The starting design was a 70-residue minibinder that laid two helices against its target, a bacterial single-stranded DNA-binding protein. All structures and outcomes described here were computed, and none was tested by experiment.

Target sequence: MRSINKVILIGNVGKAPVVRRTQDGRAVANFSVATSETFADRQQQQQERTEWHNIVAFGKLGDICEKYVTKGKQIYLEGRLQTRKWTDKEGKDRYTTEIVAQNMMLLGRRDDAGQPAAVATRSDATPSFPDTQYDSYVPPEEEDTPF

Starting binder sequence: SEESEEELEDLKFFIEQAENSIAYLKNRLAYLKKNGLGSERELKDLEEIIAILERYLAYYKREKAAREAQ

The predicted pose of the binder on its target:
Amino acid sequence: MRSINKVILIGNVGKAPVVRRTQDGRAVANFSVATSETFADRQQQQQERTEWHNIVAFGKLGDICEKYVTKGKQIYLEGRLQTRKWTDKEGKDRYTTEIVAQNMMLLGRRDDAGQPAAVATRSDATPSFPDTQYDSYVPPEEEDTPF
Amino acid sequence: SEESEEELEDLKFFIEQAENSIAYLKNRLAYLKKNGLGSERELKDLEEIIAILERYLAYYKREKAAREAQ
């Protein structure tokens, strides 16, 4: 039995992706995605936590990111965690954890001009992702495996 | 045209991505329910995500059909 390394996010893109090409011409797109959750502390005060996730997308997904992913876009993302090691200018080892994208859906940001035409009459049905409006803290769901 | 053909290819790609994600999430949901795993909130969240992706899948399929009808 092999390990499981799976990440699923719905969040909003920060800046537009930075896209580079490898020597063999494959796209490498880098961007960030914000997710937010709200919780109540022990004093029952609402607190908000925003996490920024580093995304890398290769090949076809990289090309799609270059064409369609823009600042503020809401996306659904599946991927895997990967930590890469690099050496800074001072010769010190540094580690960066990224999510290597495996699957992605472009979602609407709001009722802007890019929303699906058929869904426009159901803009209230446009899905929302978790935002800063949670009423109470809920512990992280238990780790699970789908098999 | 080349642009129209590229747009159709992108729509096909998005449809494929949506179908793969929906299948994965439905299998995960079924597994959790069958084995009594996952919190009630996790199960509800999976159902909501699946519903979201199904609406966007339907949108992409309609866009593809519309472009093919030209």

The binder's first helix ran from a helical patch of the target, spanning Lys60 to Tyr68, onto neighbouring strands bearing Tyr76 and Met105. Its second helix rested on those strands. Each variant was compared with its parent, the best design up to that point.

Predicted engagement of the target waned sharply when Leu53 was changed to Ser. In the binder's second helix, the leucine had lain against target Tyr76 and Met105. Serine reached only Met105 and the binder shifted, suggesting that a small polar group filled this hydrophobic site poorly.

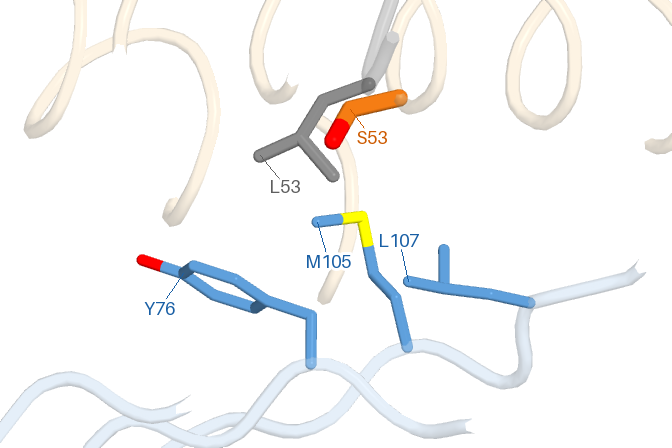
Leu53 to Ser near target Tyr76, Met105 and Leu107, with the old side chain gray, the new one orange and target residues blue. The close-ups each come from a single predicted structure, whose polar contacts are dashed; a bond that most other predictions lack is treated as absent in the text.

With Asp10 to Ser, Phe14 to Tyr and Tyr56 to Leu, the binder was expected to fall far short of the parent. No reliable placement emerged. Serine lacked the charge with which Asp10, in the first helix, had paired with target Lys60 and Lys67, but the aromatic contacts of Phe14 and Tyr56 were at stake too.

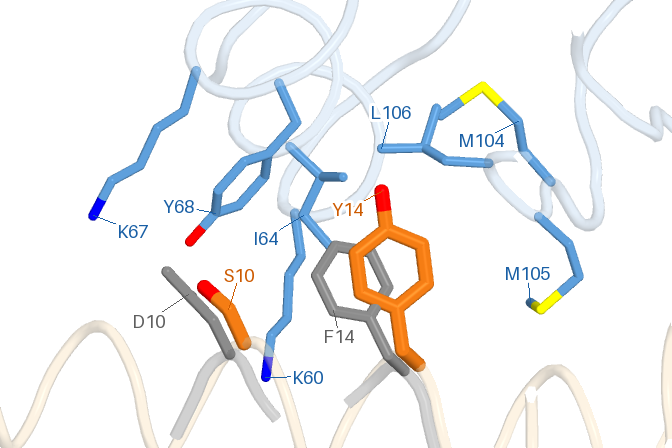
Phe14 to Tyr and Asp10 to Ser near target Lys60, Ile64, Lys67 and Tyr68.

For Asp10 to Phe, Phe13 to Trp and Leu53 to Met together, predicted affinity fell steeply. The binding arrangement became uncertain. Besides the loss of the acidic group, tryptophan may have crowded the first-helix site where Phe13 had met target Lys60, Leu61 and Ile64.

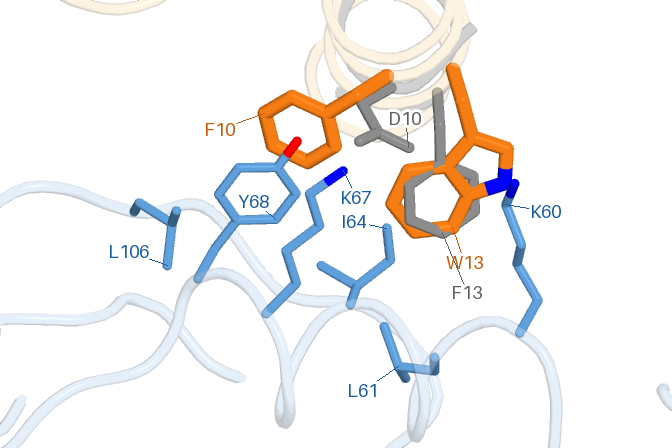
Asp10 to Phe and Phe13 to Trp near target Lys60, Leu61, Ile64 and Lys67.

Modelled engagement weakened greatly with Ile52 to Tyr, Leu53 to Glu and Arg55 to Gln, all in the second helix. Ile52 had touched target Leu107, whereas Arg55 had no lasting partner. Burying a charge at position 53 was a plausible cost, though there was no dependable structure to confirm it.

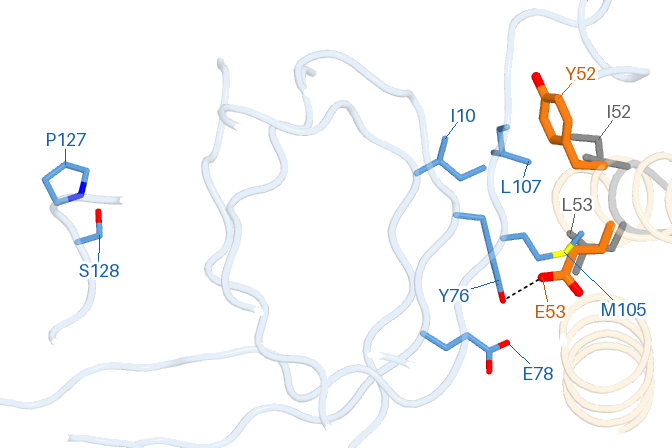
Leu53 to Glu and Ile52 to Tyr near target Tyr76, Met105 and Leu107.

Carrying Tyr60 to Phe, the binder was predicted to underperform the parent. This second-helix tyrosine had hydrogen-bonded to the backbone of target Leu106. Phenylalanine, lacking the hydroxyl, leaned on Met105 instead, and the binder moved, bringing its Tyr56 against target Met105 and Gly108. The added contact apparently did not repay the lost bond.

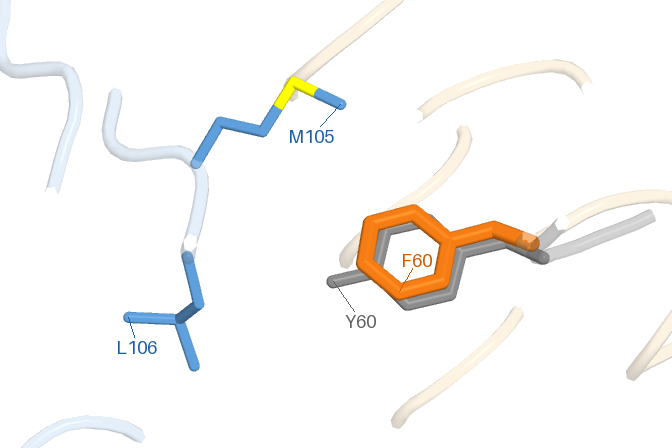
Tyr60 to Phe beside target Met105 and Leu106.

For Arg41 to Met, predicted affinity stayed about level. Neither side chain at this second-helix position held a steady contact with the target, which may explain the indifference despite a shift in the binder's placement. The starting design remained the parent.

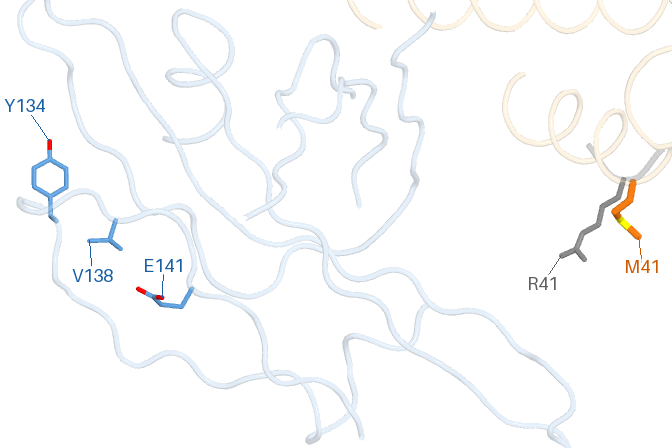
Arg41 to Met with target Tyr134, Val138 and Glu141.

Computed engagement dropped heavily with Ser21 to Gln, Tyr31 to His and Tyr60 to Leu. The complex was left poorly defined. In the first helix, Ser21 had hydrogen-bonded to target Glu78 and Asn103, while Tyr31 had no regular contact. Leucine could not supply the Tyr60 hydrogen bond, probably one part of the loss.

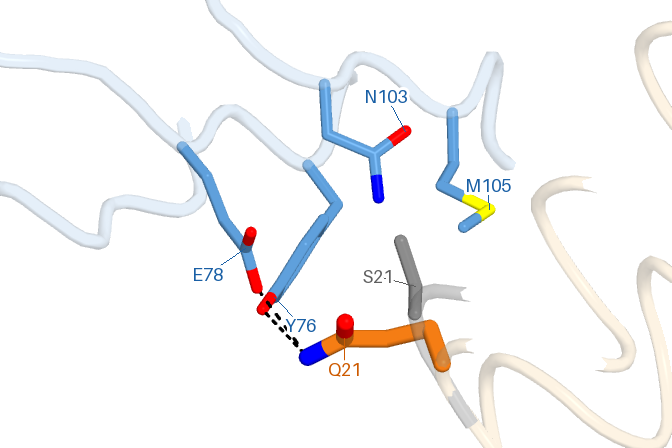
Ser21 to Gln near target Tyr76, Glu78, Asn103 and Met105.

A binder bearing Asp10 to Glu, Tyr24 to Phe and Leu53 to Phe was expected to trail the parent badly. It found no trustworthy position. Glutamate kept the charge but lengthened its reach, position 24 lost a hydroxyl near target Lys6 and Ile8, and position 53 grew bulkier. Their effects could not be separated.

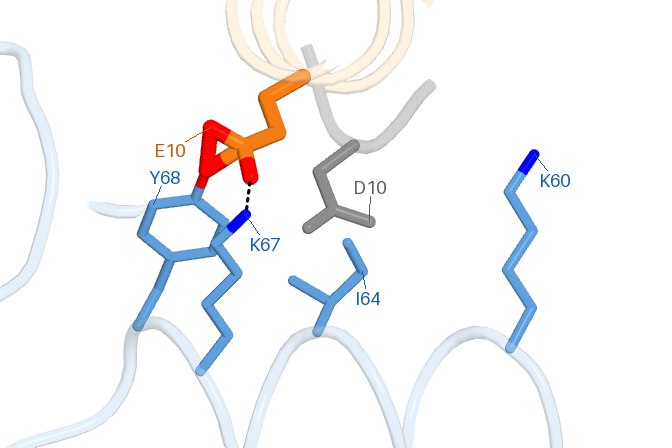
Asp10 to Glu near target Lys60, Ile64, Lys67 and Tyr68.

For Ala18 to Leu, predicted affinity fell. Both residues touched target Met105 from the first helix, but with leucine the binder shifted. Its Phe14 and Tyr60 now met Met105, and Tyr60 lost its bond to the Leu106 backbone. The space seemed better suited to a small side chain.

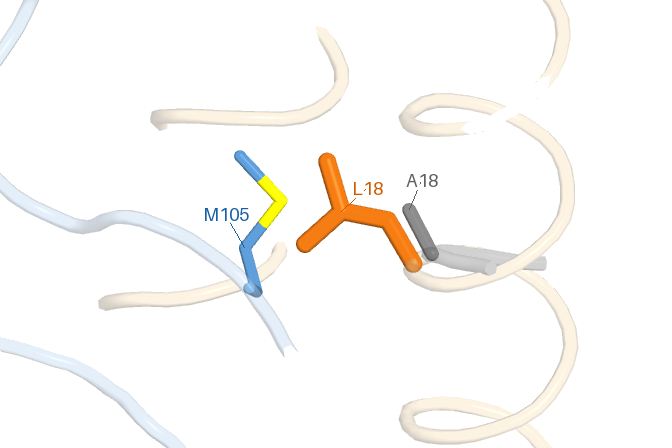
Ala18 to Leu beside target Met105.

Predicted engagement waned with Ala18 to Gln, Ser39 to Glu and Glu42 to Asp. Positions 39, in the loop, and 42, in the second helix, had no steady partners before or after. Glutamine still touched target Met105, but binder Ser21 and Leu25 left Tyr76 as the binder moved, again consistent with crowding at position 18.

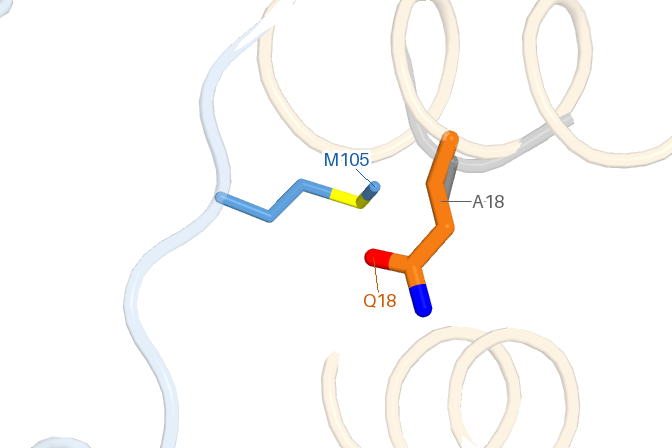
Ala18 to Gln beside target Met105.

With Arg28 to Leu, the binder was predicted to outbind the parent. The arginine, late in the first helix, had only grazed target Pro146. Leucine settled against Phe147, the target's last residue, and binder Tyr24 joined it there, while Tyr60 gained contact with Met105. A nonpolar side chain probably offered the terminal ring a better resting place. This variant became the parent.

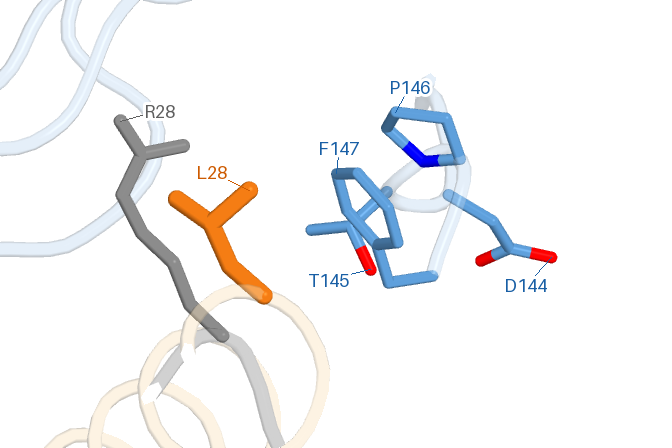
Arg28 to Leu near target Pro146 and Phe147.

For Phe14 to His, Ala18 to Val and Tyr60 to Trp, computed affinity fell far below that of the new parent. No credible arrangement was obtained. Histidine brought polarity where Phe14 had met target Ile64, Tyr68 and Leu106, valine enlarged position 18, and tryptophan removed the hydroxyl at position 60. Any of these could have contributed.

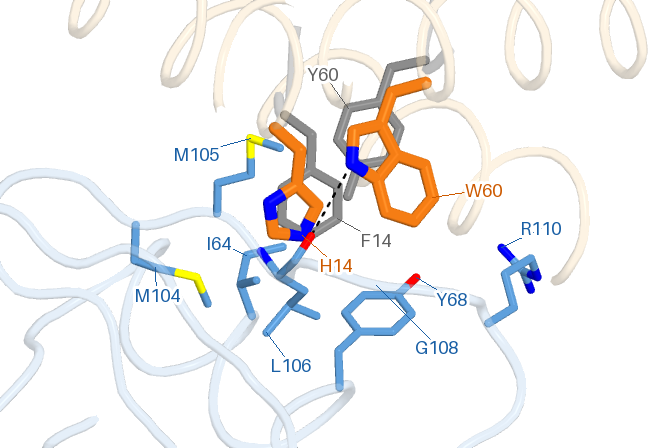
Phe14 to His and Tyr60 to Trp near target Ile64, Tyr68, Met105 and Leu106.

Modelled engagement intensified with Phe14 to Met, Ser21 to Ile and Tyr24 to Phe. Isoleucine gave up the serine's hydrogen bonds but lay across target Tyr76, Asn103, Met104 and Met105. Phe24 kept the contacts with Lys6 and Phe147 and added Ile8, whereas Met14 only brushed the partners of Phe14. Binder Gln17 exchanged a hydrogen bond with Asn103 for one to the Met104 backbone, while binder Ile49 left Tyr76 and Tyr60 left Met105. Broader nonpolar coverage of the strands may have outweighed the losses, although no substitution was isolated. All three were carried into the next parent.

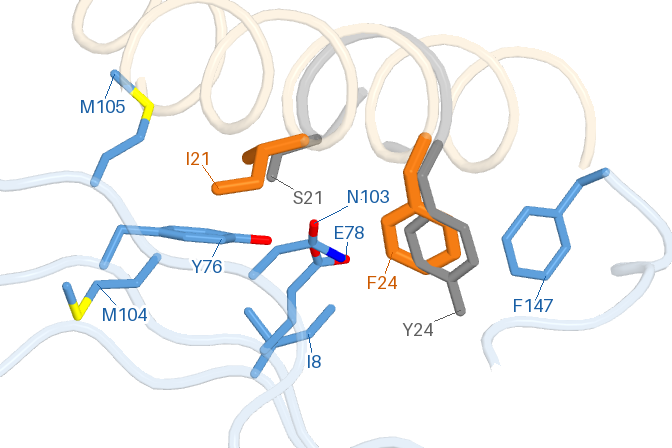
Tyr24 to Phe and Ser21 to Ile near target Ile8, Tyr76, Asn103, Met105 and Phe147.

With Ala18 to Phe, Ile21 to Met and Tyr60 to Phe, the binder was expected to lag far behind this parent. Its placement was unresolved. The variant put a large ring beside target Met105, reshaped the adjacent contact at position 21, and repeated the hydroxyl loss that had been unfavorable alone.

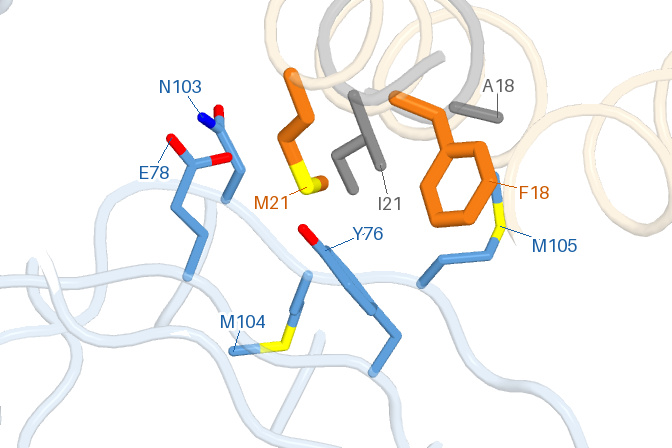
Ile21 to Met and Ala18 to Phe near target Tyr76, Asn103 and Met105.

For Glu6 to Leu, Asp10 to Asn and Ile21 to Glu, predicted affinity plunged. The binder could not be positioned with confidence. The first two substitutions removed the first-helix acids that had paired with target Lys67 and, for Asp10, Lys60. The third put a charge on a largely nonpolar patch near target Glu78, which might have repelled it.

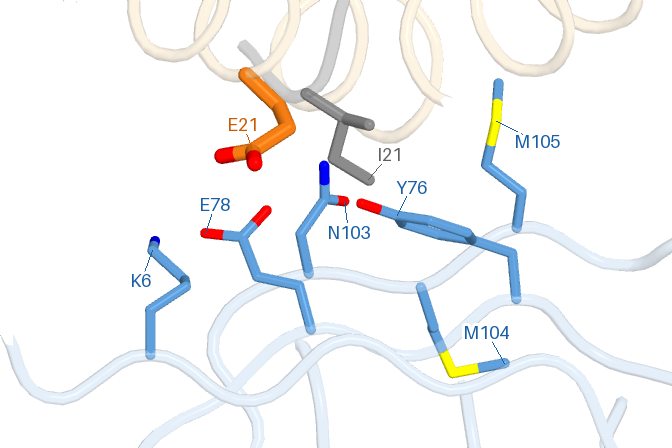
Ile21 to Glu near target Tyr76, Glu78, Asn103 and Met105.

Predicted engagement declined severely with Phe13 to Trp, Ala18 to Lys and Tyr56 to Leu. No firm structure resulted. The first two added bulk at existing contacts, and leucine could not reproduce the hydrogen bond from the Tyr56 side chain to the backbone of target Leu107.

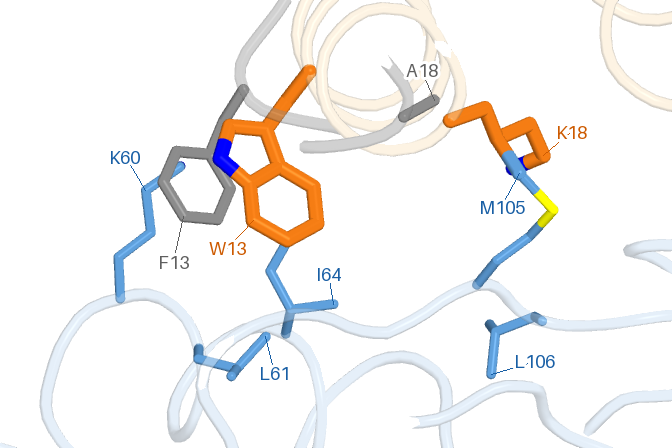
Phe13 to Trp and Ala18 to Lys near target Lys60, Leu61, Ile64 and Met105.

Given Asp10 to Gly, Phe24 to Tyr and Leu28 to Phe, the binder was predicted to underperform the parent by a wide margin. The binding mode was indeterminate. Glycine removed the salt bridges and may have loosened the helix, while the other substitutions altered residues lying against target Phe147.

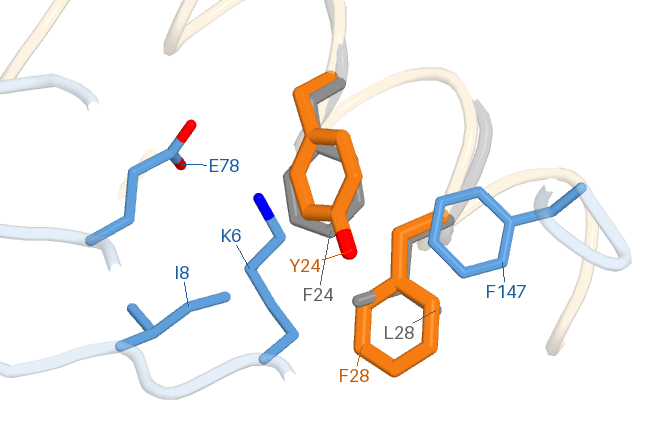
Phe24 to Tyr and Leu28 to Phe near target Lys6, Ile8 and Phe147.

For Glu7 to Met, Phe13 to Arg and Ala18 to Ser, all in the first helix, computed affinity fell sharply. Met7 made fuller contact with target Tyr68, and Ser18 still touched Met105. Arg13, however, lost Leu61 and Ile64 and placed its positive charge near Lys60, a likely source of repulsion. Binder Asp10 also lost its salt bridge to Lys60, Gln17 its bond to Met104, and Phe24 its contact with Phe147.

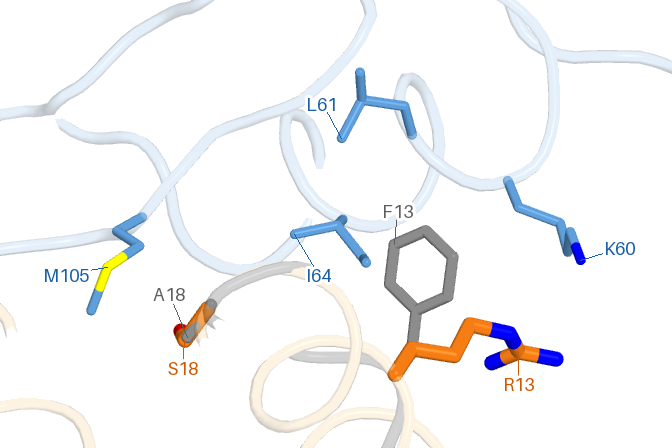
Phe13 to Arg and Ala18 to Ser near target Lys60, Leu61, Ile64 and Met105.

The best design overall therefore combined Phe14 to Met, Ser21 to Ile, Tyr24 to Phe and Arg28 to Leu. It was predicted to bind better than the starting design, with a confidently modelled interface.

Final binder sequence: SEESEEELEDLKFMIEQAENIIAFLKNLLAYLKKNGLGSERELKDLEEIIAILERYLAYYKREKAAREAQ

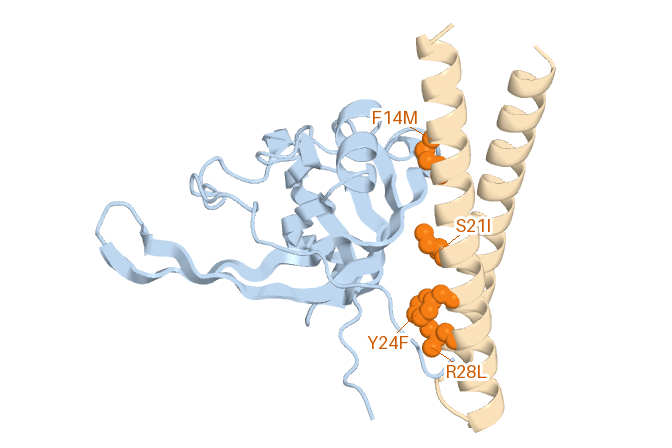
The final complex, with the target pale blue, the binder pale orange and side chains differing from the start as orange spheres.

Against this target, the predictions favored a mainly nonpolar binder face with polar anchors at its edges. Leu53 and a small residue at position 18 suited the strand surface around target Tyr76 and Met105, and Ile21 covered it in the best design. Leu28 met target Phe147, accompanied by Phe24, Asn27 and Tyr31, while Tyr56 and Tyr60 hydrogen-bonded to the target backbone at Leu107 and Leu106. At the helical patch, the favored design kept acidic Glu6 and Asp10 opposite the target's lysines and Phe13 against Leu61 and Ile64.

Single substitutions argued most directly against a small polar residue at position 53, added bulk at 18 and loss of the hydroxyl at 60. Combined substitutions suggested, less securely, that a binder should also avoid replacing Asp10, placing positive charge near target Lys60, or introducing acids at positions 21 and 53.